# Minibinder substitutions against a Planctomycetia antitoxin VbhA domain-containing protein

Target sequence: MATATTASALNRMLDPPSRSLSVEAARVIVALEIDAALQDRIEELADRCNEGMLTPEERAEYDGYVEGAEILSLLKLKARRLLGGRDVA

Starting binder: SPVLNRAADELVELIMRIKERAAEQGVPPSEEVQRIMRKGLLMLAFPVAGQPPTAEEVRTLIEALKELEQ

Computed backbone of the complex, before any changes:
Amino acid sequence: MATATTASALNRMLDPPSRSLSVEAARVIVALEIDAALQDRIEELADRCNEGMLTPEERAEYDGYVEGAEILSLLKLKARRLLGGRDVA
Amino acid sequence: SPVLNRAADELVELIMRIKERAAEQGVPPSEEVQRIMRKGLLMLAFPVAGQPPTAEEVRTLIEALKELEQ
């Protein structure tokens, strides 16, 4: 997991770019997905993490995905707000 | 779905508040809180293909985090 100050920094860094997004770009961001193979890998690592079975190398990989998930989730939140906060899927 | 999107946004905001509070206090969240936050972020960002989370699943994590943070 990133340091405790990383979340605040990410939020500040992403705020100006998200305010200038087009509607089309915001919709693409909200809909972003990863391929199935990567989804399966992340699930496998998450299961191993819950069981306390990650190797050091797997931990580093998993932490990277968690950081990526944080960034993507925050971007999607900001993109939804740009789309008006209305009923946008 | 609008219900899911509202829940997802609420979860992300809660996670950010928890991390900001931890930074201010210089004390990391508990391991259980960190585990739930990781599960939530991964669930929202990288849903299993063809099976996005339900709003109820997201709400369950929100309530668990609120309970542990009290």

All structures and binding effects described here were computed, and none was measured.

## Binder helix 2 near target Ser73

The first mutant carried L41W/L44V/A45G in binder helix 2. Leu41 had rested against target Glu70, Leu44 had grazed Ser73, and Ala45 had contacted Ala69 and Leu72. The modelled interface improved, and this mutant became the baseline. Trp41 lay across target Ala69, Glu70 and Ser73, while Val44 remained peripheral. New hydrogen bonds linked the backbone at 41 to target Ser73, and that of Gly45 to Ser73 and Lys76. Smaller side chains at 44 and 45 may have let the helix approach more closely, although no substitution was tested alone.

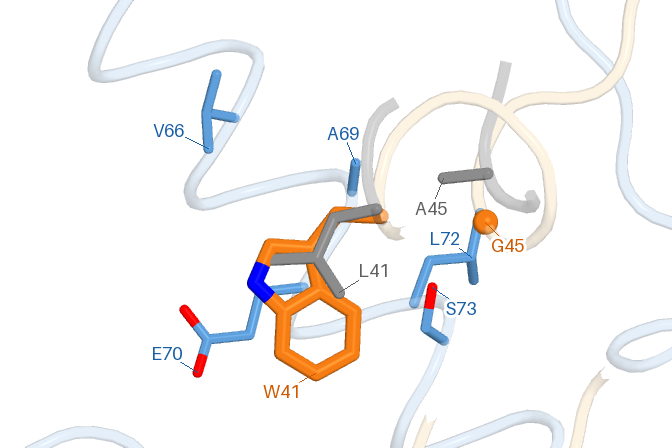
L41W and A45G beside target Ala69, Glu70, Leu72 and Ser73, with old side chains gray, new ones orange and target residues blue. These views use one predicted model apiece and draw its polar contacts as dashes; the text counts only contacts that most of the models share.

W41L restored leucine in place of the tryptophan spanning target Ala69, Glu70 and Ser73. The modelled interface improved again, leaving L44V/A45G as the baseline. Leu41 kept the Glu70 contact and the backbone bond to Ser73, while binder Val12 regained target Leu74 and Leu77, and binder Met16 regained Glu70. The bulky indole had probably hindered the seating of helix 1.

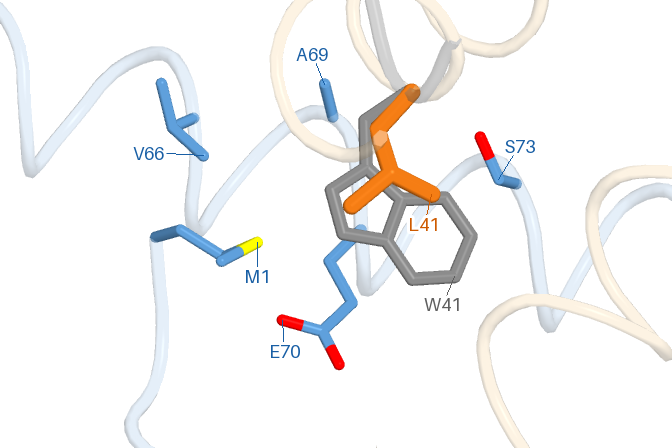
W41L near target Ala69, Glu70 and Ser73.

## Binder helix 1 and accompanying positions

D9A/K19E/L41R changed binder Asp9 and Lys19, which formed salt bridges with target Arg80 and Glu70 respectively, along with Leu41, which also touched Glu70. The modelled interface deteriorated sharply, and no reliable binding arrangement emerged. Removing both bridges and placing an acid near target Glu70 were plausible causes, but their effects could not be separated from that of Arg41.

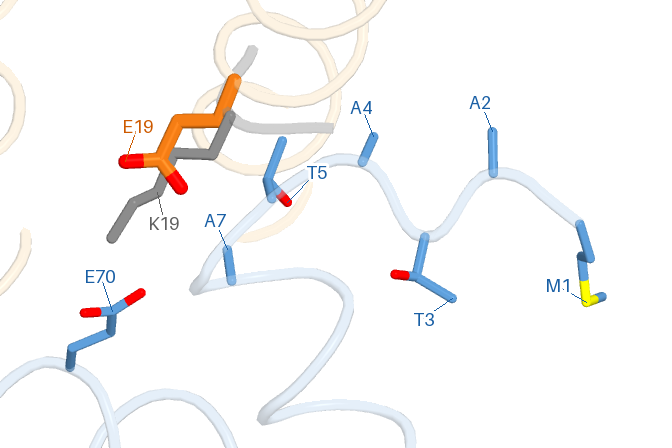
K19E near target Met1, Ala4, Ala7 and Glu70.

K19L replaced a helix 1 lysine that, besides pairing with target Glu70, touched Met1, Ala4 and Ala7 and hydrogen-bonded to the Ala2 backbone. This mutant's modelled interface deteriorated. Leu19 kept only the target alanines 4 and 7, and binder Met16 lost Glu70. Leucine could apparently stand in for the lysine's hydrocarbon stem but not its charged tip.

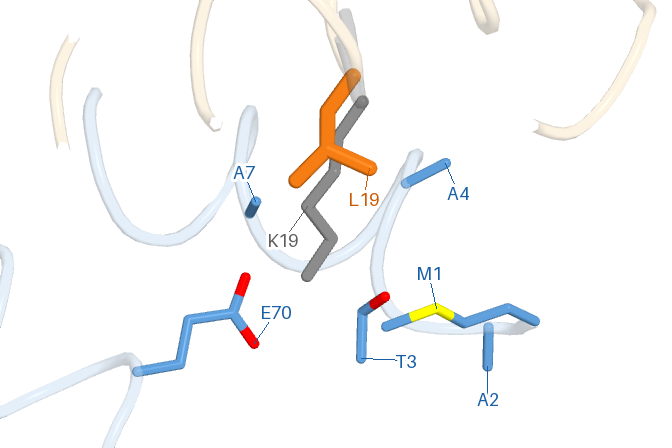
K19L beside target Ala2, Ala4, Ala7 and Glu70.

D9M/L41R/P47H altered binder Asp9 at target Leu77 and Arg80, Leu41 at Glu70, and the loop residue Pro47, whose backbone bonded to that of Ile34. A large deterioration of the modelled interface followed, with no dependable placement of the binder. This mutant shared Arg41 and the loss of Asp9 with the earlier D9A combination, so either could have contributed.

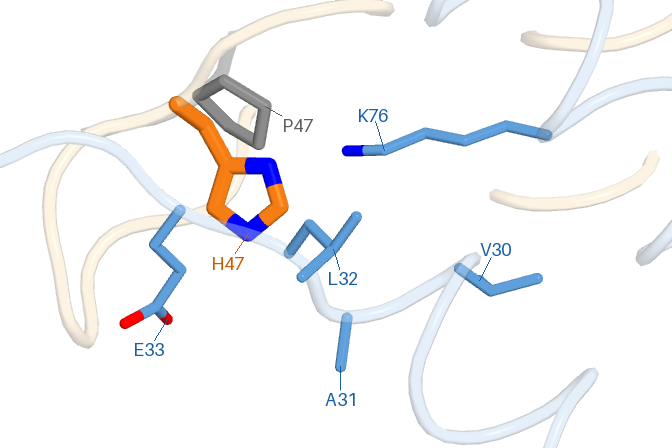
P47H near target Leu32, Glu33 and Lys76.

## Binder helix 2 and the following loop

In R38E/F46Q/P47Y, the replaced Arg38 had lain against target Met1, Tyr62 and Val66, Phe46 against Ile34, Gly68, Ala69 and Leu72, and Pro47 along the Ile34 backbone. The modelled interface deteriorated greatly, and the binder docked differently. Glu38 now bonded to target Ser22, Gln46 only brushed Leu32, and Tyr47 had no stable partner. Losing nonpolar contacts at both 38 and 46 may have undermined the original site.

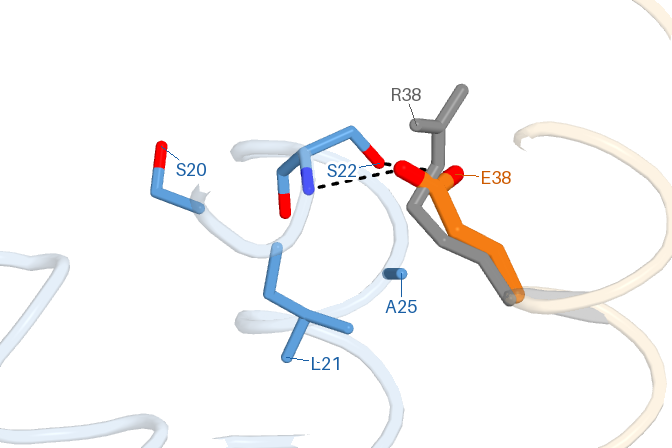
R38E near target Ser22 and Ala25, with the baseline overlaid on the mutant's pose.

V48I enlarged a binder loop residue that touched target Gln39. The modelled interface deteriorated. Ile48 still met Gln39 and binder Phe46 gained target Ile42, but binder Arg38 left Met1 and approached the like-charged Arg59, and binder Lys19 lost its bond to Ala2. The extra bulk may have nudged the binder, with costs far from the loop.

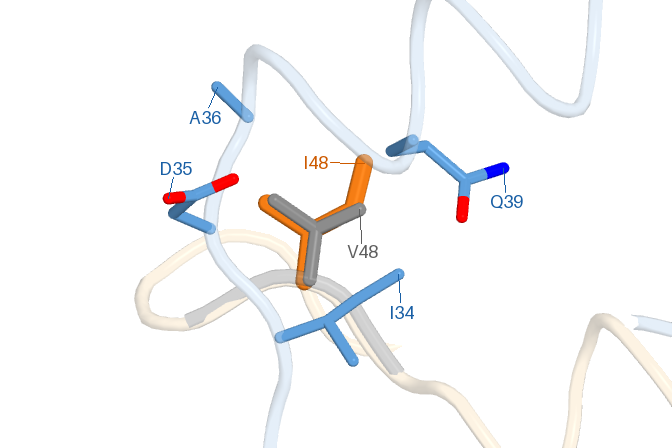
V48I beside target Ile34 and Gln39.

## Contacts along both binder helices

D9I/V12I/R38A replaced binder Asp9 at target Leu77 and Arg80, Val12 at Ser73, Leu74 and Leu77, and Arg38 at Met1, Tyr62 and Val66. The modelled interface deteriorated severely, leaving the binder's position uncertain. Loss of the Arg80 salt bridge and of the long side chain at 38 probably mattered, while Ile12 could not be judged separately.

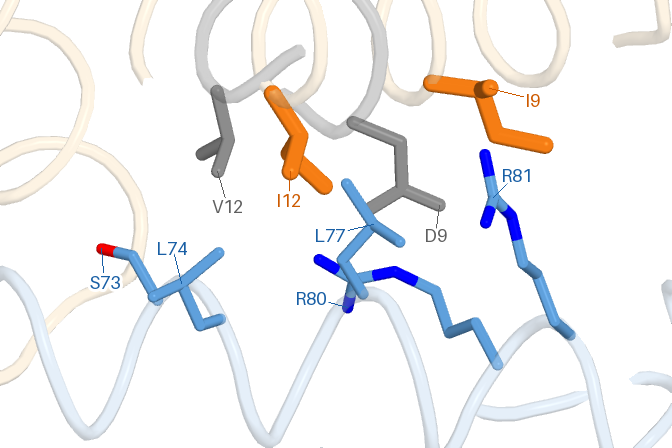
V12I and D9I near target Leu74, Leu77 and Arg80, with the mutant overlaid on the baseline pose.

L42K put a charge in helix 2, where leucine sat among target Ile42, Tyr62, Tyr65, Val66 and Ala69. The result was a deterioration of the modelled interface. Lys42 kept only Ile42 from that group and hydrogen-bonded to target Gln39, which apparently did not repay the lost hydrophobic packing.

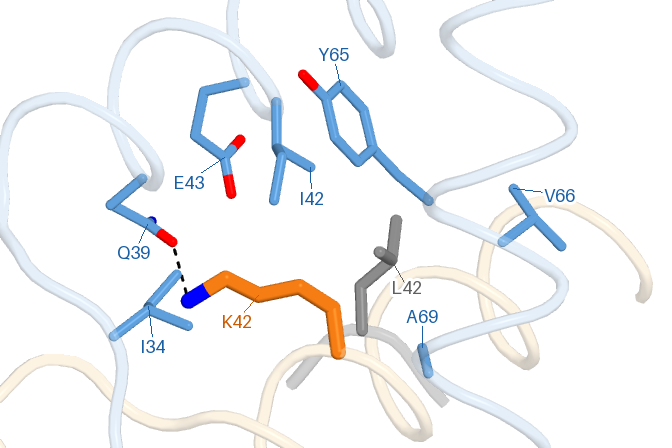
L42K among target Gln39, Ile42, Tyr65 and Val66.

D9T alone changed the helix 1 aspartate that touched target Leu77 and paired with Arg80. The modelled interface deteriorated markedly, and the binder shifted. Thr9 scarcely reached Leu77, and binder Val12 lost target Ser73, Leu74 and Leu77. This suggested that the salt bridge held helix 1 in register, although threonine's poorer fit to helices may also have contributed.

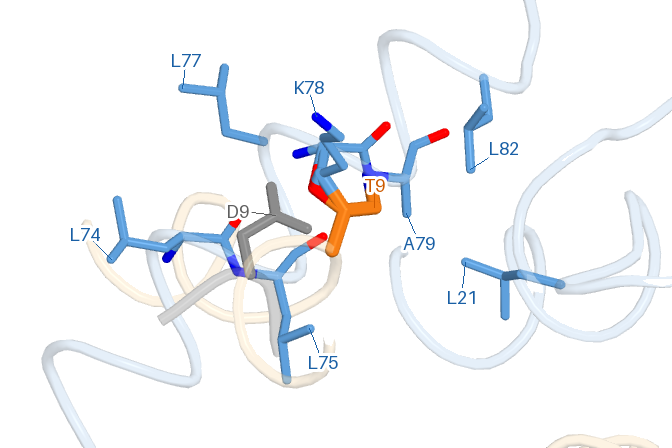
D9T near target Leu74, Leu77 and Lys78, with the baseline overlaid on the mutant's pose.

E13A/P29E/R38N changed binder Glu13, which touched target Leu77 and paired with Arg81; Pro29, a loop residue without lasting target contact; and Arg38, which lay on Met1, Tyr62 and Val66. The modelled interface deteriorated steeply, and no trustworthy pose was found. Shortening both contacting side chains could explain this, as could a change in the loop.

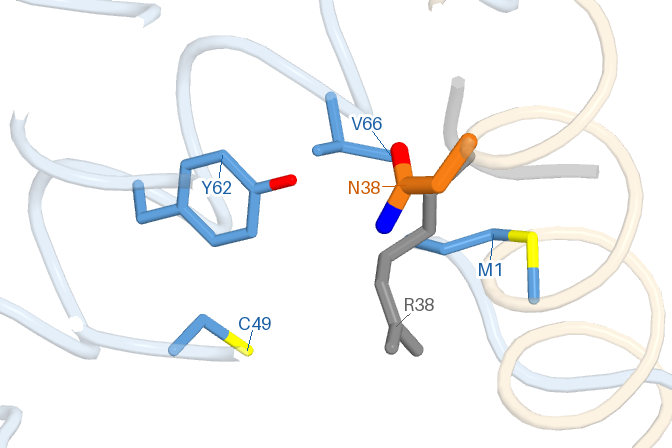
R38N near target Met1, Tyr62 and Val66, with the mutant overlaid on the baseline pose.

## The target's hydrophobic surface around Ala69

L42M exchanged the binder leucine nestled among target Ile42, Tyr62, Tyr65, Val66 and Ala69 for another nonpolar residue. The modelled interface deteriorated substantially. Met42 kept all but Tyr62, while binder Asp9, Glu13 and Lys19 lost some contact with target Arg80, Leu77 and Ala2 respectively. Leucine's branched shape seemed to matter, though the contacts did not explain why methionine fared worse than lysine.

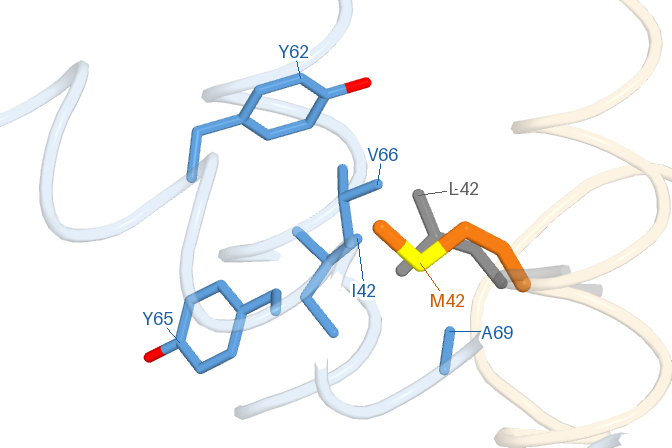
L42M among target Ile42, Tyr62, Tyr65, Val66 and Ala69.

F46L reduced the binder loop residue that covered target Ile34, Gly68, Ala69 and Leu72. Here the modelled interface improved, and the substitution joined L44V/A45G in the baseline. Leu46 touched only Ile34 and Ala69. No added contact explained the gain, but a smaller hydrophobic side chain may have fitted with less strain.

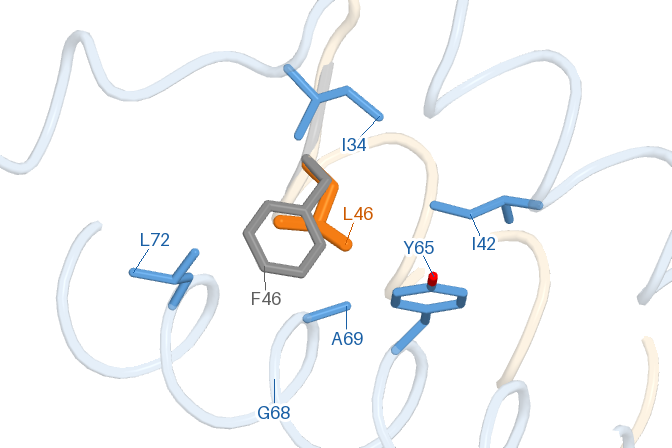
F46L beside target Ile34, Gly68, Ala69 and Leu72.

## Binder contacts near the target's termini

D9G/A23S/R38M replaced binder Asp9 at target Leu77 and Arg80, Ala23 at the fringe of Ala4, and Arg38 at Met1, Tyr62 and Val66. The modelled interface deteriorated considerably. Met38 preserved the arginine's contacts and Ser23 settled against Ala4, but Gly9 hardly touched Leu77, and binder Glu13 lost it. As with D9T, the missing salt bridge was a likely cause, perhaps compounded by glycine loosening the helix.

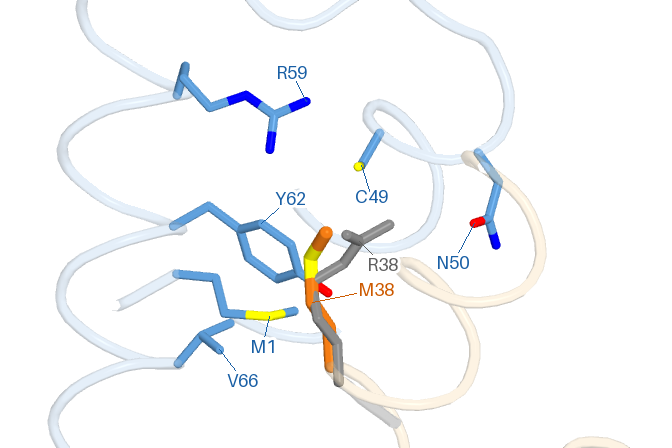
R38M beside target Met1, Tyr62 and Val66.

A8S/D9Q/E13Q altered helix 1, where Ala8 skimmed target Arg80, Asp9 paired with it, and both acids touched Leu77. The modelled interface again deteriorated sharply, without a credible pose. Neutral amides probably could not replace the acids' attraction to this arginine-rich stretch of the target, though Ser8 was not tested separately.

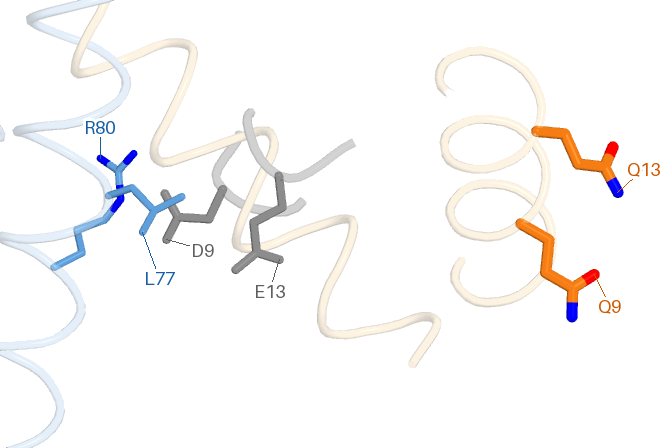
D9Q and E13Q near target Leu77 and Arg80, with the mutant overlaid on the baseline pose.

## From binder helix 2 to helix 3

L41M/V44Y/G45T changed binder Leu41, which touched target Met1 and Glu70, and Val44, which grazed Ser73 and Lys76, along with Gly45. The backbones at 41 and 45 both bonded to Ser73. The modelled interface deteriorated heavily. Met41 contacted target Ala69 and Glu70, Tyr44 found no lasting partner, and Thr45 hydrogen-bonded to Ser73, but both backbone bonds disappeared. Binder Leu42 also lost Ala69, consistent with added bulk holding the helix away.

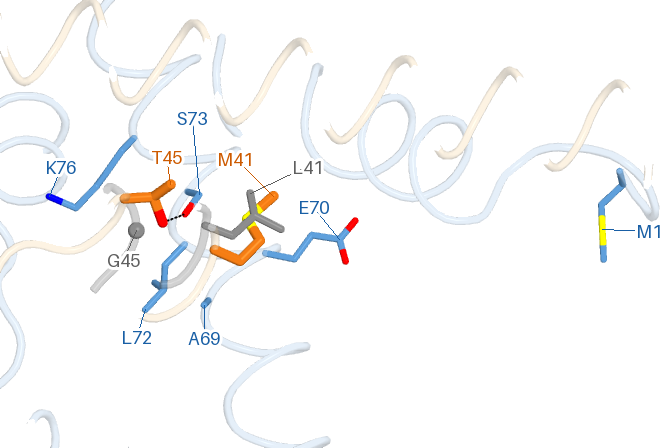
L41M and G45T near target Ala69, Glu70 and Ser73.

P47H, now alone, replaced the loop proline whose backbone bonded to that of target Ile34. The modelled interface deteriorated. His47 kept this bond, but binder Ala49 lost its own backbone bond to Ile34. Proline's rigidity had probably helped align the loop.

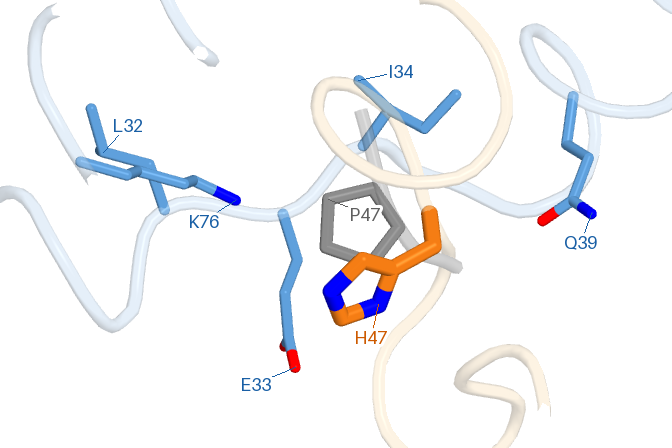
P47H beside target Glu33, Ile34 and Gln39.

T60E changed a helix 3 threonine that had no persistent target contact. The modelled interface deteriorated greatly. Glu60 made no steady contact either, yet the binder shifted and its Met16 lost target Glu70. The contacts did not explain the shift; an effect on the binder's own fold was possible.

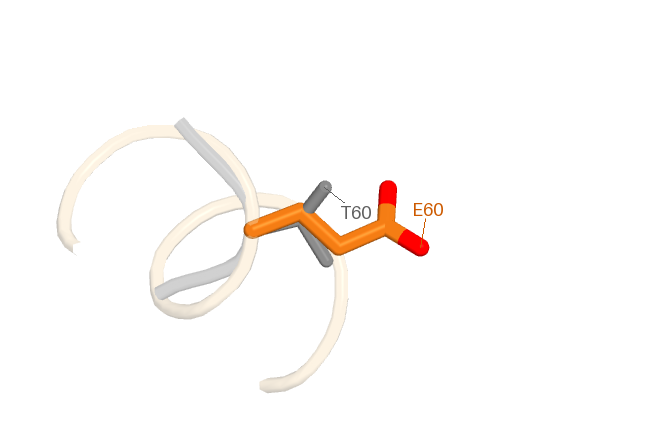
T60E in the binder, with the baseline overlaid on the mutant's pose and no target residue close enough to draw.

## The complete interface

The best design carried L44V/A45G/F46L. Its modelled interface was confidently predicted and greatly improved over the start.

Final binder: SPVLNRAADELVELIMRIKERAAEQGVPPSEEVQRIMRKGLLMVGLPVAGQPPTAEEVRTLIEALKELEQ

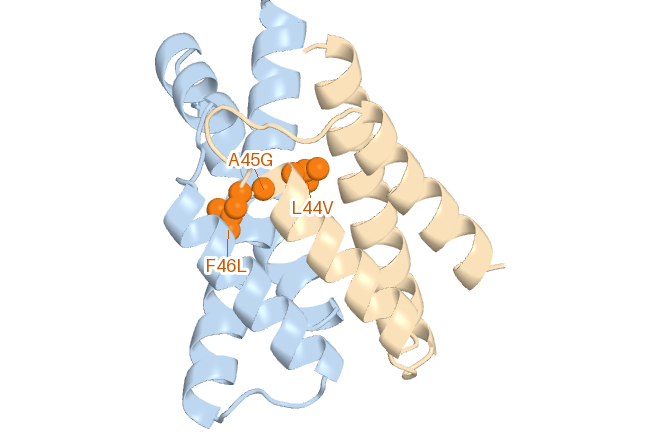
The final complex, with the target pale blue, the binder pale orange and side chains differing from the start as orange spheres.

The predictions favored a hydrophobic center flanked by complementary charges. Binder Leu42 suited the patch around target Tyr62, Tyr65 and Val66, Leu46 suited Ile34 and Ala69, and Leu41 was preferred to tryptophan beside Glu70. Val44 and Gly45, supported only as a pair, accompanied close backbone bonding to target Ser73. On helix 1, Asp9 paired with target Arg80 and Lys19 with Glu70, while nonpolar Val12 and Met16 packed between them. Binder Arg38 covered target Met1, Tyr62 and Val66, though its charge was never shown to be necessary. In the loop, Pro47 and a compact Val48 were favored, with backbone bonds from positions 47 and 49 to target Ile34.

The predictions disfavored losing either salt bridge, placing lysine or even methionine at binder position 42, replacing Pro47, and adding bulk at 48 or, less certainly, at 44 and 45. T60E indicated that positions outside the interface also needed care.